# Reshaping a minibinder for a (2Fe-2S)-binding protein

Our target is a (2Fe-2S)-binding protein from Actinomycetes, or possibly one domain of it: MAHVLRQVTEDLILIAMGGRRVLAQADCPHRGGRLLFSHVNERTLRISCPLHLSSFDIVDGKVASGPACDPLRIHAVLPEEGELP

We start from this 92-residue helical minibinder: QTFKERLKKLKEKIADKKERYFDFKDIMKDLDKEKSLSKKTKKKIKRIAKRQIKAYSKVFVNLLKQGMSKEVVLGILAFLAIDSILDYLDNQ

Predicted starting complex, target first:
Amino acid sequence: MAHVLRQVTEDLILIAMGGRRVLAQADCPHRGGRLLFSHVNERTLRISCPLHLSSFDIVDGKVASGPACDPLRIHAVLPEEGELP
Amino acid sequence: QTFKERLKKLKEKIADKKERYFDFKDIMKDLDKEKSLSKKTKKKIKRIAKRQIKAYSKVFVNLLKQGMSKEVVLGILAFLAIDSILDYLDNQ
């Protein structure tokens, strides 16, 4: 399954990968890098901000590697989307 | 401008905070007027929208509890439903 990063509102981004779909803060908690332009690692479920390469687990928002000190805020975990036949 | 193109534009407006999204009633009225889509396709689109909105009812409540306004939360749900409709249309 491919990954998806979509800007939902100015403040919210949809992150979909590895069978998980979350709504998270759109700007990196370190210095506000736009997470829409992040690199993603589908095997580890991590998103990496392009400014200073802080990375976050998308399941719980914990910092996987700095320089960020604050977790990524996960606003909602979305239910699995089914396709209609 | 096709129905699909109008949906893409609406999704962008929601993302840019330029506004209120279209009410789903307005989107369904626009769909009903679209002559390039079959009756079966229109029915399928309506079903997709209904299932998406129902599936996200808990997300709706949770986002309201976080202090988001009703208009913002409805816009988020509309964005997600439009995205699913566009995906269906792209796979026709």
């Amino acid at each position: 399954m491919a990954h998806v990063l979509r800007q939902v509102t100015e403040d919210l981004i949809l992150i979909a990968m590895g069978g998980r779909r979350v709504l998270a803060q759109a700007d990196c908690p370190h210095r506000g890098g736009r997470l829409l332009f992040s690199h993603v690692n589908e095997r580890t479920l991590r998103i990496s901000c392009p400014l200073h390469l802080s990375s976050f687990d998308i399941v719980d928002g914990k910092v996987a590697s700095g320089p960020a000190c604050d977790p990524l805020r996960i606003h909602a975990v979305l239910p699995e989307e089914g396709e209609l036949p | 401008q096709t129905f699909k193109e109008r949906l893409k534009k609406l999704k962008e407006k929601i993302a840019d905070k330029k506004e209120r999204y279209f009410d789903f009633k307005d989107i369904m009225k626009d769909l009903d007027k679209e002559k390039s889509l079959s009756k079966k396709t229109k029915k399928k689109i309506k079903r997709i929208a209904k299932r998406q909105i129902k599936a996200y009812s808990k997300v709706f409540v949770n986002l309201l509890k976080q202090g988001m306004s009703k208009e913002v939360v409805l816009g988020i749900l509309a964005f997600l439903a439009i995205d699913s409709i566009l995906d269906y249309l792209d796979n026709q």

The site is built mostly from strands. One stretch of the target runs from Arg6 through Val8, Thr9, Glu10 and Asp11 to Leu12, and another supplies His75, Leu78 and Pro79. The binder meets this mixture of charged and nonpolar side chains mainly with its third and fourth helices.

All the structures and binding effects we discuss are computed, and none has been tested by experiment. Each candidate makes substitutions in the best binder so far, which we call the parent, and is judged against it.

## 1. Met68Arg

When Met68Arg is introduced, the predicted complex is about as tight as before. In a binder loop, Met68 rests against the target's Leu12 and His75. Arginine keeps the first contact and exchanges the second for a salt bridge with target Asp11. The gain and loss may cancel, and we keep methionine.

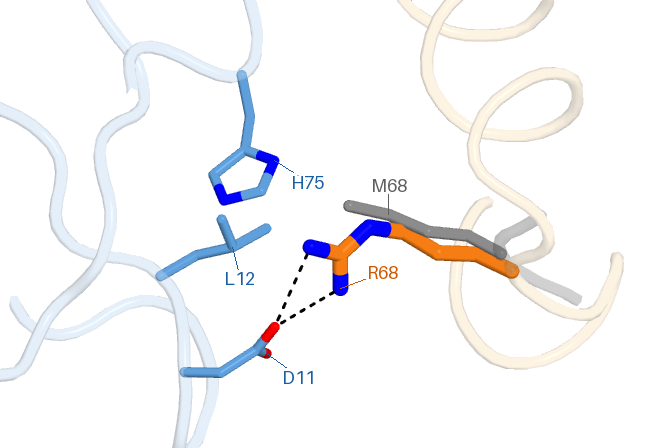
Met68Arg with the old side chain in gray, the new one in orange, and target Asp11, Leu12 and His75 in blue. Throughout, dashed lines are the polar contacts of just the one model drawn; the text goes by what most predictions agree on, which may be fewer bonds.

## 2. Lys11Gln

The Lys11Gln variant has higher predicted affinity than the parent. On helix 1, the binder's lysine holds a positive charge close to the target's Arg6, which is also positive. Neutral glutamine forms a hydrogen bond with that arginine instead. Replacing repulsion with attraction probably explains the gain, even though binder Asp83 no longer lies as closely against the same arginine. This becomes the parent.

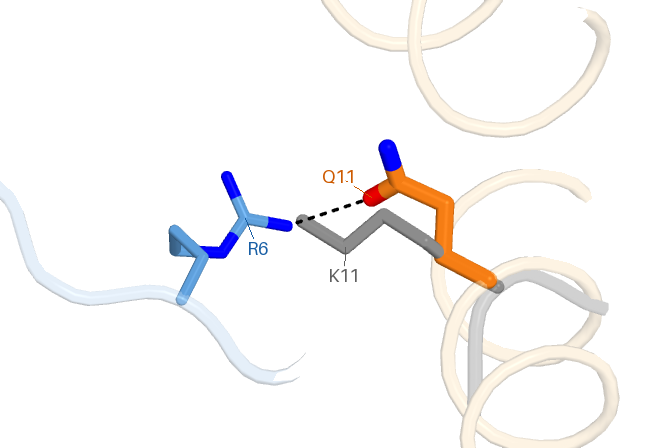
Lys11Gln beside target Arg6.

## 3. Ile14Leu

With Ile14Leu, modeled binding is on par with the parent. This helix 1 isoleucine only grazes target Val8 and Thr9, and leucine makes no lasting contact. There seems to be little at stake in the exchange, so isoleucine stays.

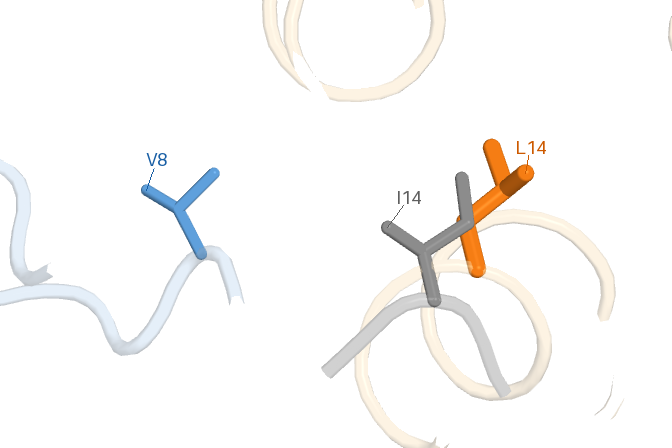
Ile14Leu near target Val8.

## 4. Tyr56Met

Carrying Tyr56Met, the binder is expected to attach about as firmly as the parent. From helix 3, tyrosine hydrogen-bonds to target Arg21 and lies against target Leu78 and Pro79. Methionine preserves the nonpolar contacts without the hydrogen bond, which suggests that the packing matters more. The parent is unchanged.

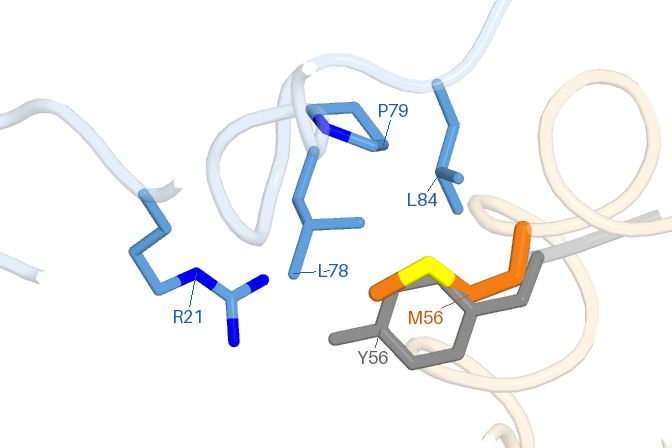
Tyr56Met among target Arg21, Leu78, Pro79 and Leu84.

## 5. Arg51Gln/Val72Pro

When Arg51Gln/Val72Pro enters the parent, predicted binding declines. Binder Arg51 on helix 3 brushes target Pro85, and binder Val72 on helix 4 brushes target Thr9. Neither replacement holds a contact, and binder Met68 loses touch with target His75. Proline may distort the helix near that loop, but we cannot separate the two substitutions. Both are dropped.

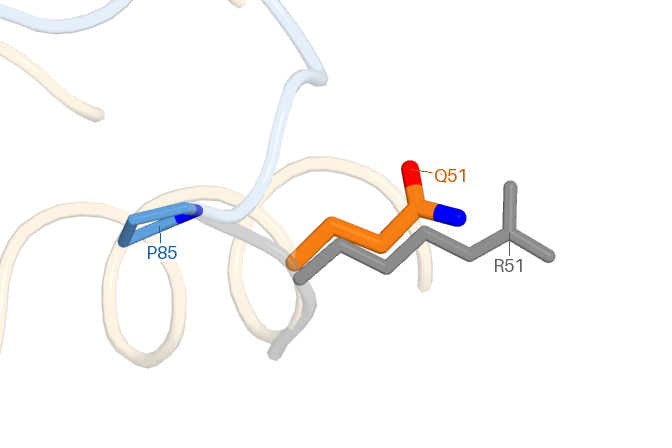
Arg51Gln near target Pro85.

## 6. Leu63Val

With Leu63Val in place, the predicted complex is far weaker. The helix 3 leucine sits against target His75, whereas the valine variant cannot be placed reliably on the target, so we have no new contacts to inspect. Valine is shorter and less favorable in helices, and either property could contribute. We keep leucine.

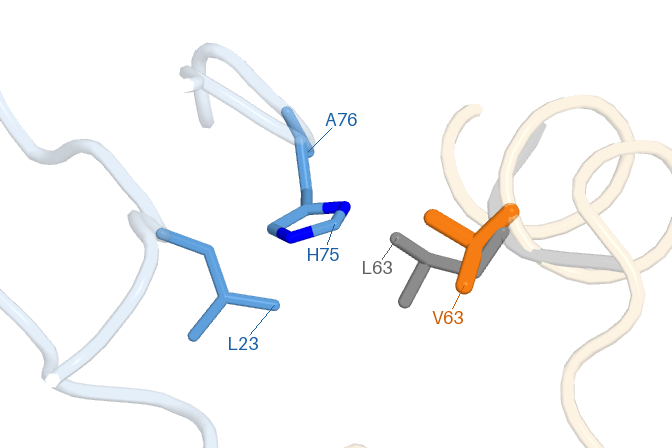
Leu63Val with target Leu23, His75 and Ala76.

## 7. Phe79Tyr

The Phe79Tyr variant has lower computed affinity than the parent. On helix 4, phenylalanine spreads across target Arg6, Gln7 and Val8. Tyrosine retains only the valine contact, and binder Gln11 loses its hydrogen bond to target Arg6. The added hydroxyl may keep the ring from settling along the strand. Phenylalanine stays.

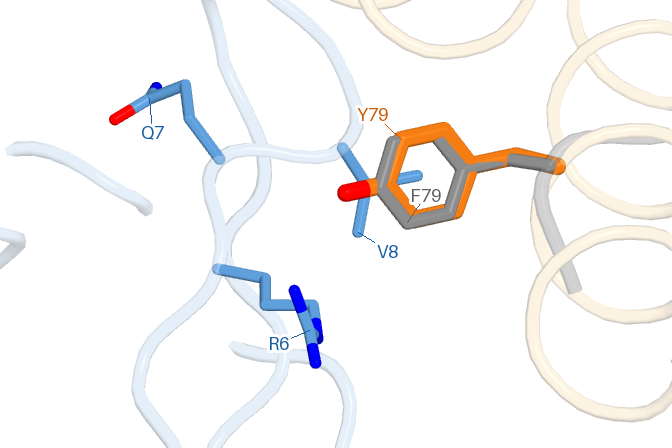
Phe79Tyr alongside target Arg6, Gln7 and Val8.

## 8. Glu19Tyr

Glu19Tyr gives a binder predicted to be tighter than the parent. Neither side chain at this loop position makes steady contact with the target. Elsewhere, binder Gln66 loses its packing against target His75, as does binder Ile76 against target Thr9. The contacts do not explain the improvement, but we carry the substitution forward.

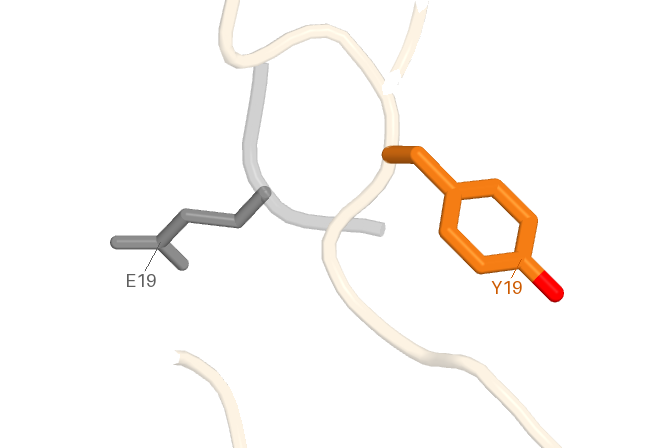
Glu19Tyr with the old binder laid onto the new pose and no target residue close enough to draw.

## 9. Lys13Ala/Asp16Asn/Lys17Gly

Carrying Lys13Ala/Asp16Asn/Lys17Gly, the binder is expected to attach more firmly. These positions lie in helix 1 and the loop after it. Binder position 13 has no lasting target contact before or after. Binder Lys17 gives up its packing and salt bridge with target Glu10, which the new asparagine and glycine touch only lightly.

Meanwhile, binder Ala15 gains a backbone-to-backbone hydrogen bond with target Val8, and binder Ile76 regains target Thr9. Perhaps a more flexible turn lets the main chain approach the strand, though no single substitution can take the credit. All three join the parent.

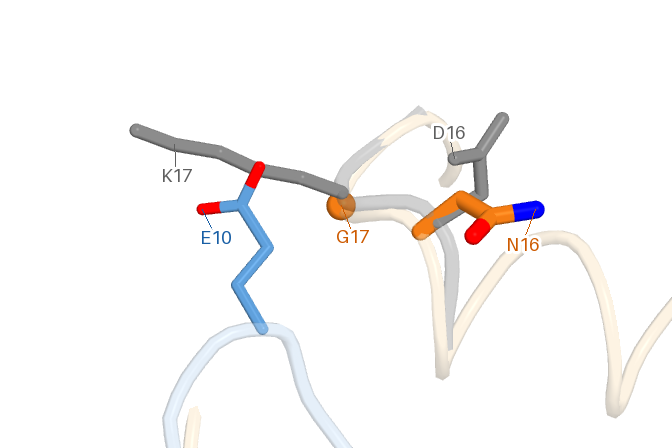
Lys17Gly and Asp16Asn near target Glu10.

## 10. Leu63Phe

When Leu63Phe is introduced into the parent, predicted binding falls sharply. Leucine contacts target His75, while the larger ring also reaches target Leu23 and Ala76. However, the backbone hydrogen bond between binder Ala15 and target Val8 disappears. Extra bulk on helix 3 may disturb the fit elsewhere, so touching more residues need not help. Leucine remains.

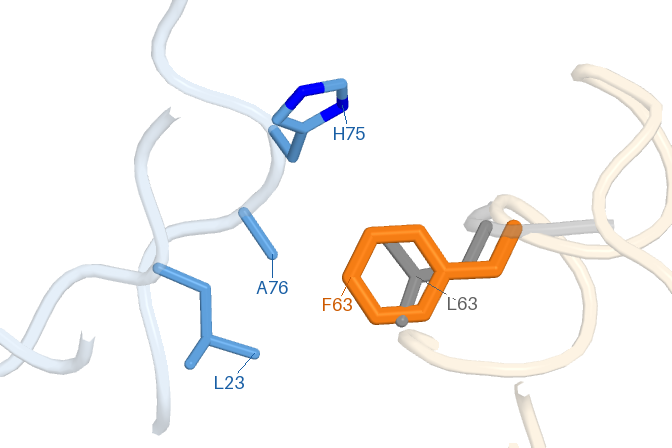
Leu63Phe with target Leu23, His75 and Ala76.

## 11. Ile76Leu/Asp83Pro

Once Ile76Leu/Asp83Pro is introduced, the modeled complex is much weaker. Both positions are on helix 4. Isoleucine covers target Val8, Thr9 and Leu12, whereas leucine meets target Val8 and Leu23. Proline removes the aspartate's salt bridge to target Arg6.

The whole binder shifts, bringing its Val72 onto target Leu12 and its Phe79 onto target Leu14. Binder Gln11 loses target Arg6, and binder Ala15 loses target Gln7 and Val8. Proline could bend the helix, or leucine's different branching could reseat it. We cannot tell which matters, and we keep neither.

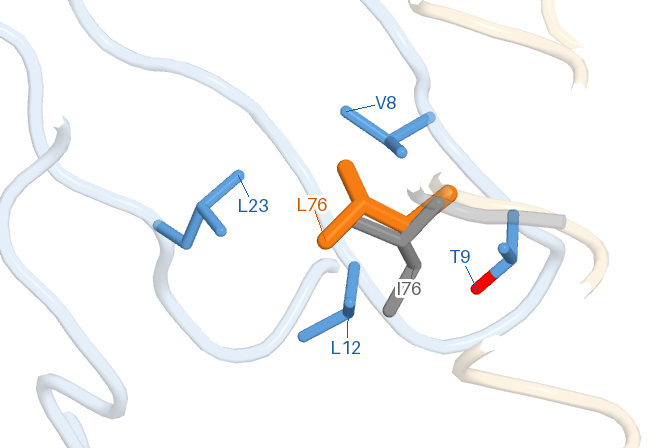
Ile76Leu among target Val8, Thr9, Leu12 and Leu23.

## 12. Met68Arg

Made in the current parent, the Met68Arg variant has lower predicted affinity. Again, arginine keeps target Leu12 and trades target His75 for a salt bridge with target Asp11. This time binder Leu63 also loses the histidine, which may be why a previously neutral exchange now carries a cost. Methionine stays.

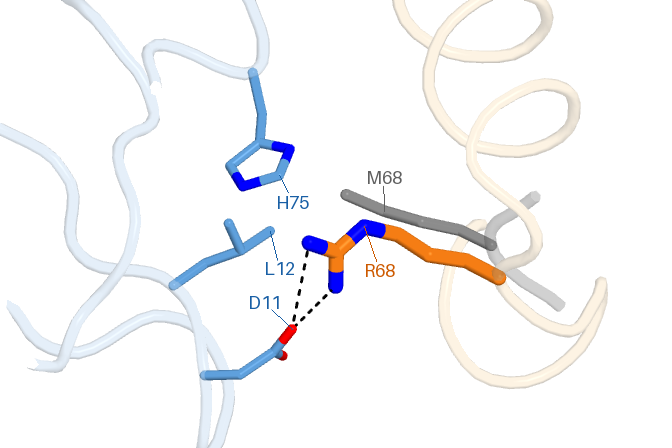
Met68Arg with target Asp11, Leu12 and His75.

## 13. Lys29Arg/Asp83Met

With Lys29Arg/Asp83Met, the binder is predicted to hold tighter than the parent. Position 29, on binder helix 2, has no steady target contact with either side chain. On helix 4, methionine replaces the salt bridge to target Arg6 with packing against target Leu14. Covering that nonpolar surface is a plausible source of the gain, although neither substitution is tested alone. Both are carried forward.

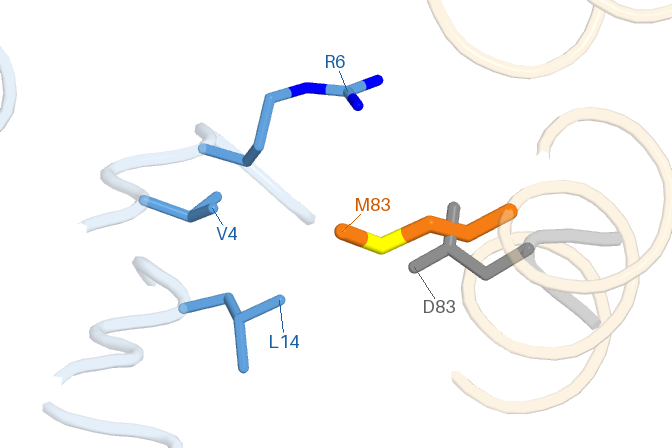
Asp83Met near target Val4, Arg6 and Leu14.

## 14. Ala15Tyr/Ala55Ser

Carrying Ala15Tyr/Ala55Ser, the binder is expected to attach less firmly. In this parent, Ala15 on helix 1 rests on target Gln7, and its backbone hydrogen bond now goes to target Glu10. Tyrosine keeps both and adds packing against target Thr9 and Glu10. On helix 3, serine grazes target Pro79 as alanine does, and also brushes target Glu83.

Binder Asn62 gains a hydrogen bond to the backbone of target His75, and binder Met83 reaches target Arg6. However, binder Ile76 loses target Thr9, and binder Phe79 loses target Gln7. These losses may outweigh the additions, and the pair is dropped.

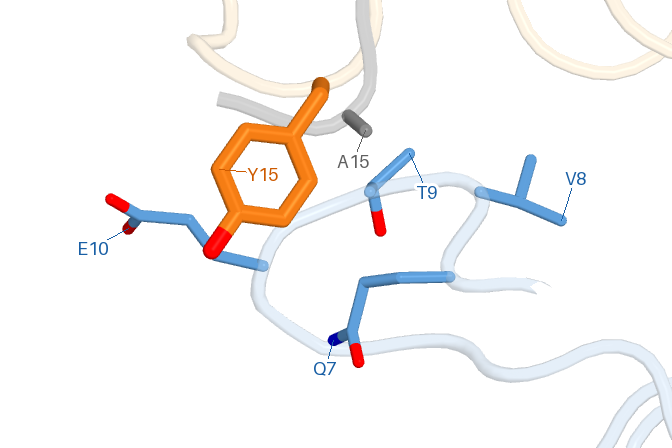
Ala15Tyr alongside target Gln7, Val8, Thr9 and Glu10.

## 15. Leu63Phe

When Leu63Phe goes into this newer parent, computed binding declines. The ring again extends beyond target His75 to target Leu23 and Ala76. Now binder Met68 loses its contacts with target Leu12 and His75. The disruption appears in a different place, but again suggests that phenylalanine is too bulky here. We keep leucine.

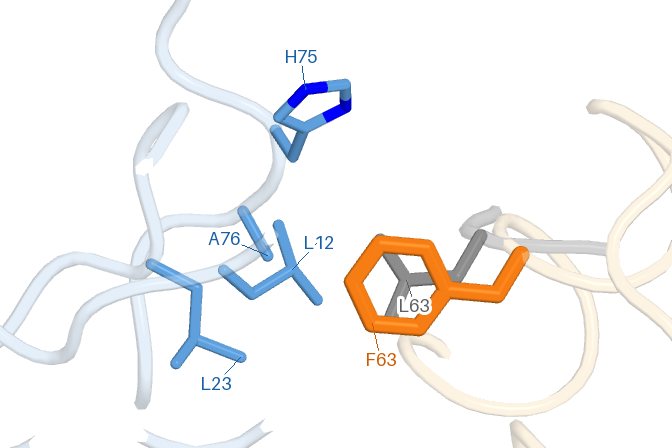
Leu63Phe among target Leu12, Leu23, His75 and Ala76.

## 16. Asn62Leu

With Asn62Leu introduced, the predicted complex is weaker. The helix 3 asparagine only skims target His75, while leucine settles against target Ala76. That added contact does not account for the decline. Asparagine stays.

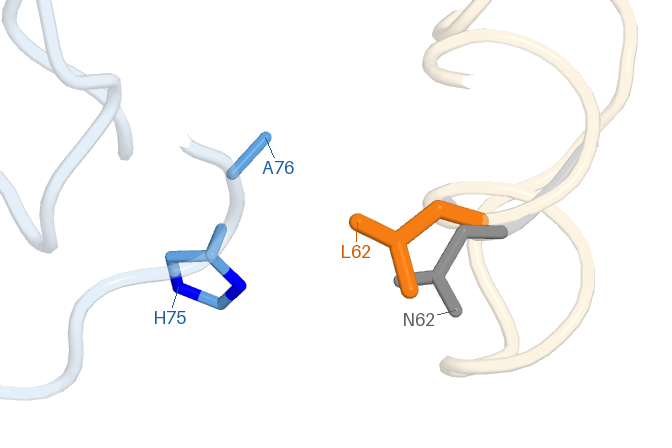
Asn62Leu beside target His75 and Ala76.

## 17. Val72Asn/Ile76Lys

The Val72Asn/Ile76Lys variant has far lower predicted affinity than the parent. On helix 4, valine lightly touches target Thr9, and isoleucine covers target Val8, Thr9 and Leu12. After the substitutions, no reliable bound arrangement emerges. Putting a charge against this largely nonpolar patch is a likely problem, though asparagine may contribute too. Neither is kept.

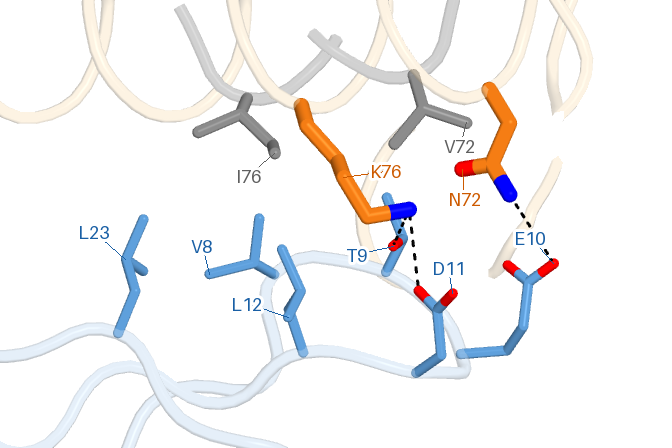
Ile76Lys and Val72Asn with target Val8, Thr9, Glu10, Asp11, Leu12 and Leu23.

## What this target wants from a binder

The best design is candidate 13, which carries Lys11Gln/Lys13Ala/Asp16Asn/Lys17Gly/Glu19Tyr/Lys29Arg/Asp83Met. Its predicted binding is far better than that of the starting design, and its interface is modeled with confidence.

Here is its sequence: QTFKERLKKLQEAIANGKYRYFDFKDIMRDLDKEKSLSKKTKKKIKRIAKRQIKAYSKVFVNLLKQGMSKEVVLGILAFLAIMSILDYLDNQ

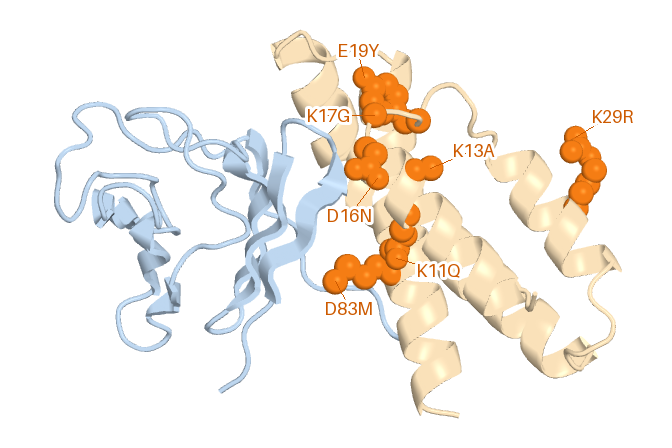
The whole final complex, with the target in pale blue, the binder in pale orange, and side chains that differ from the start as orange spheres.

The predictions favor a closely fitted nonpolar center. On binder helix 4, Ile76 covers target Val8, Thr9 and Leu12, Phe79 lies along target residues 6 to 8, and Met83 reaches target Leu14. Binder Val59 and Leu80 meet target Leu78, while binder Leu63 and Met68 meet target His75. At binder position 56, either tyrosine or methionine supplies the packing.

Around this center, the models favor neutral glutamine at binder position 11, facing target Arg6, and a turn that allows binder Ala15 to hydrogen-bond with the target backbone. Further hydrogen bonds join binder Gln66, Ser84 and Lys44 to target His75, Glu81 and the Pro85 backbone, respectively, though no candidate tests them.

The predictions argue against shrinking binder Leu63 to valine or enlarging it to phenylalanine, and against tyrosine at binder position 79, leucine at 62 or arginine at 68. With less certainty, because the substitutions come in pairs, they also discourage proline in helix 4, a charge at binder position 76 and a bulky ring at 15. Above all, they favor preserving the central fit over adding contacts that disturb it.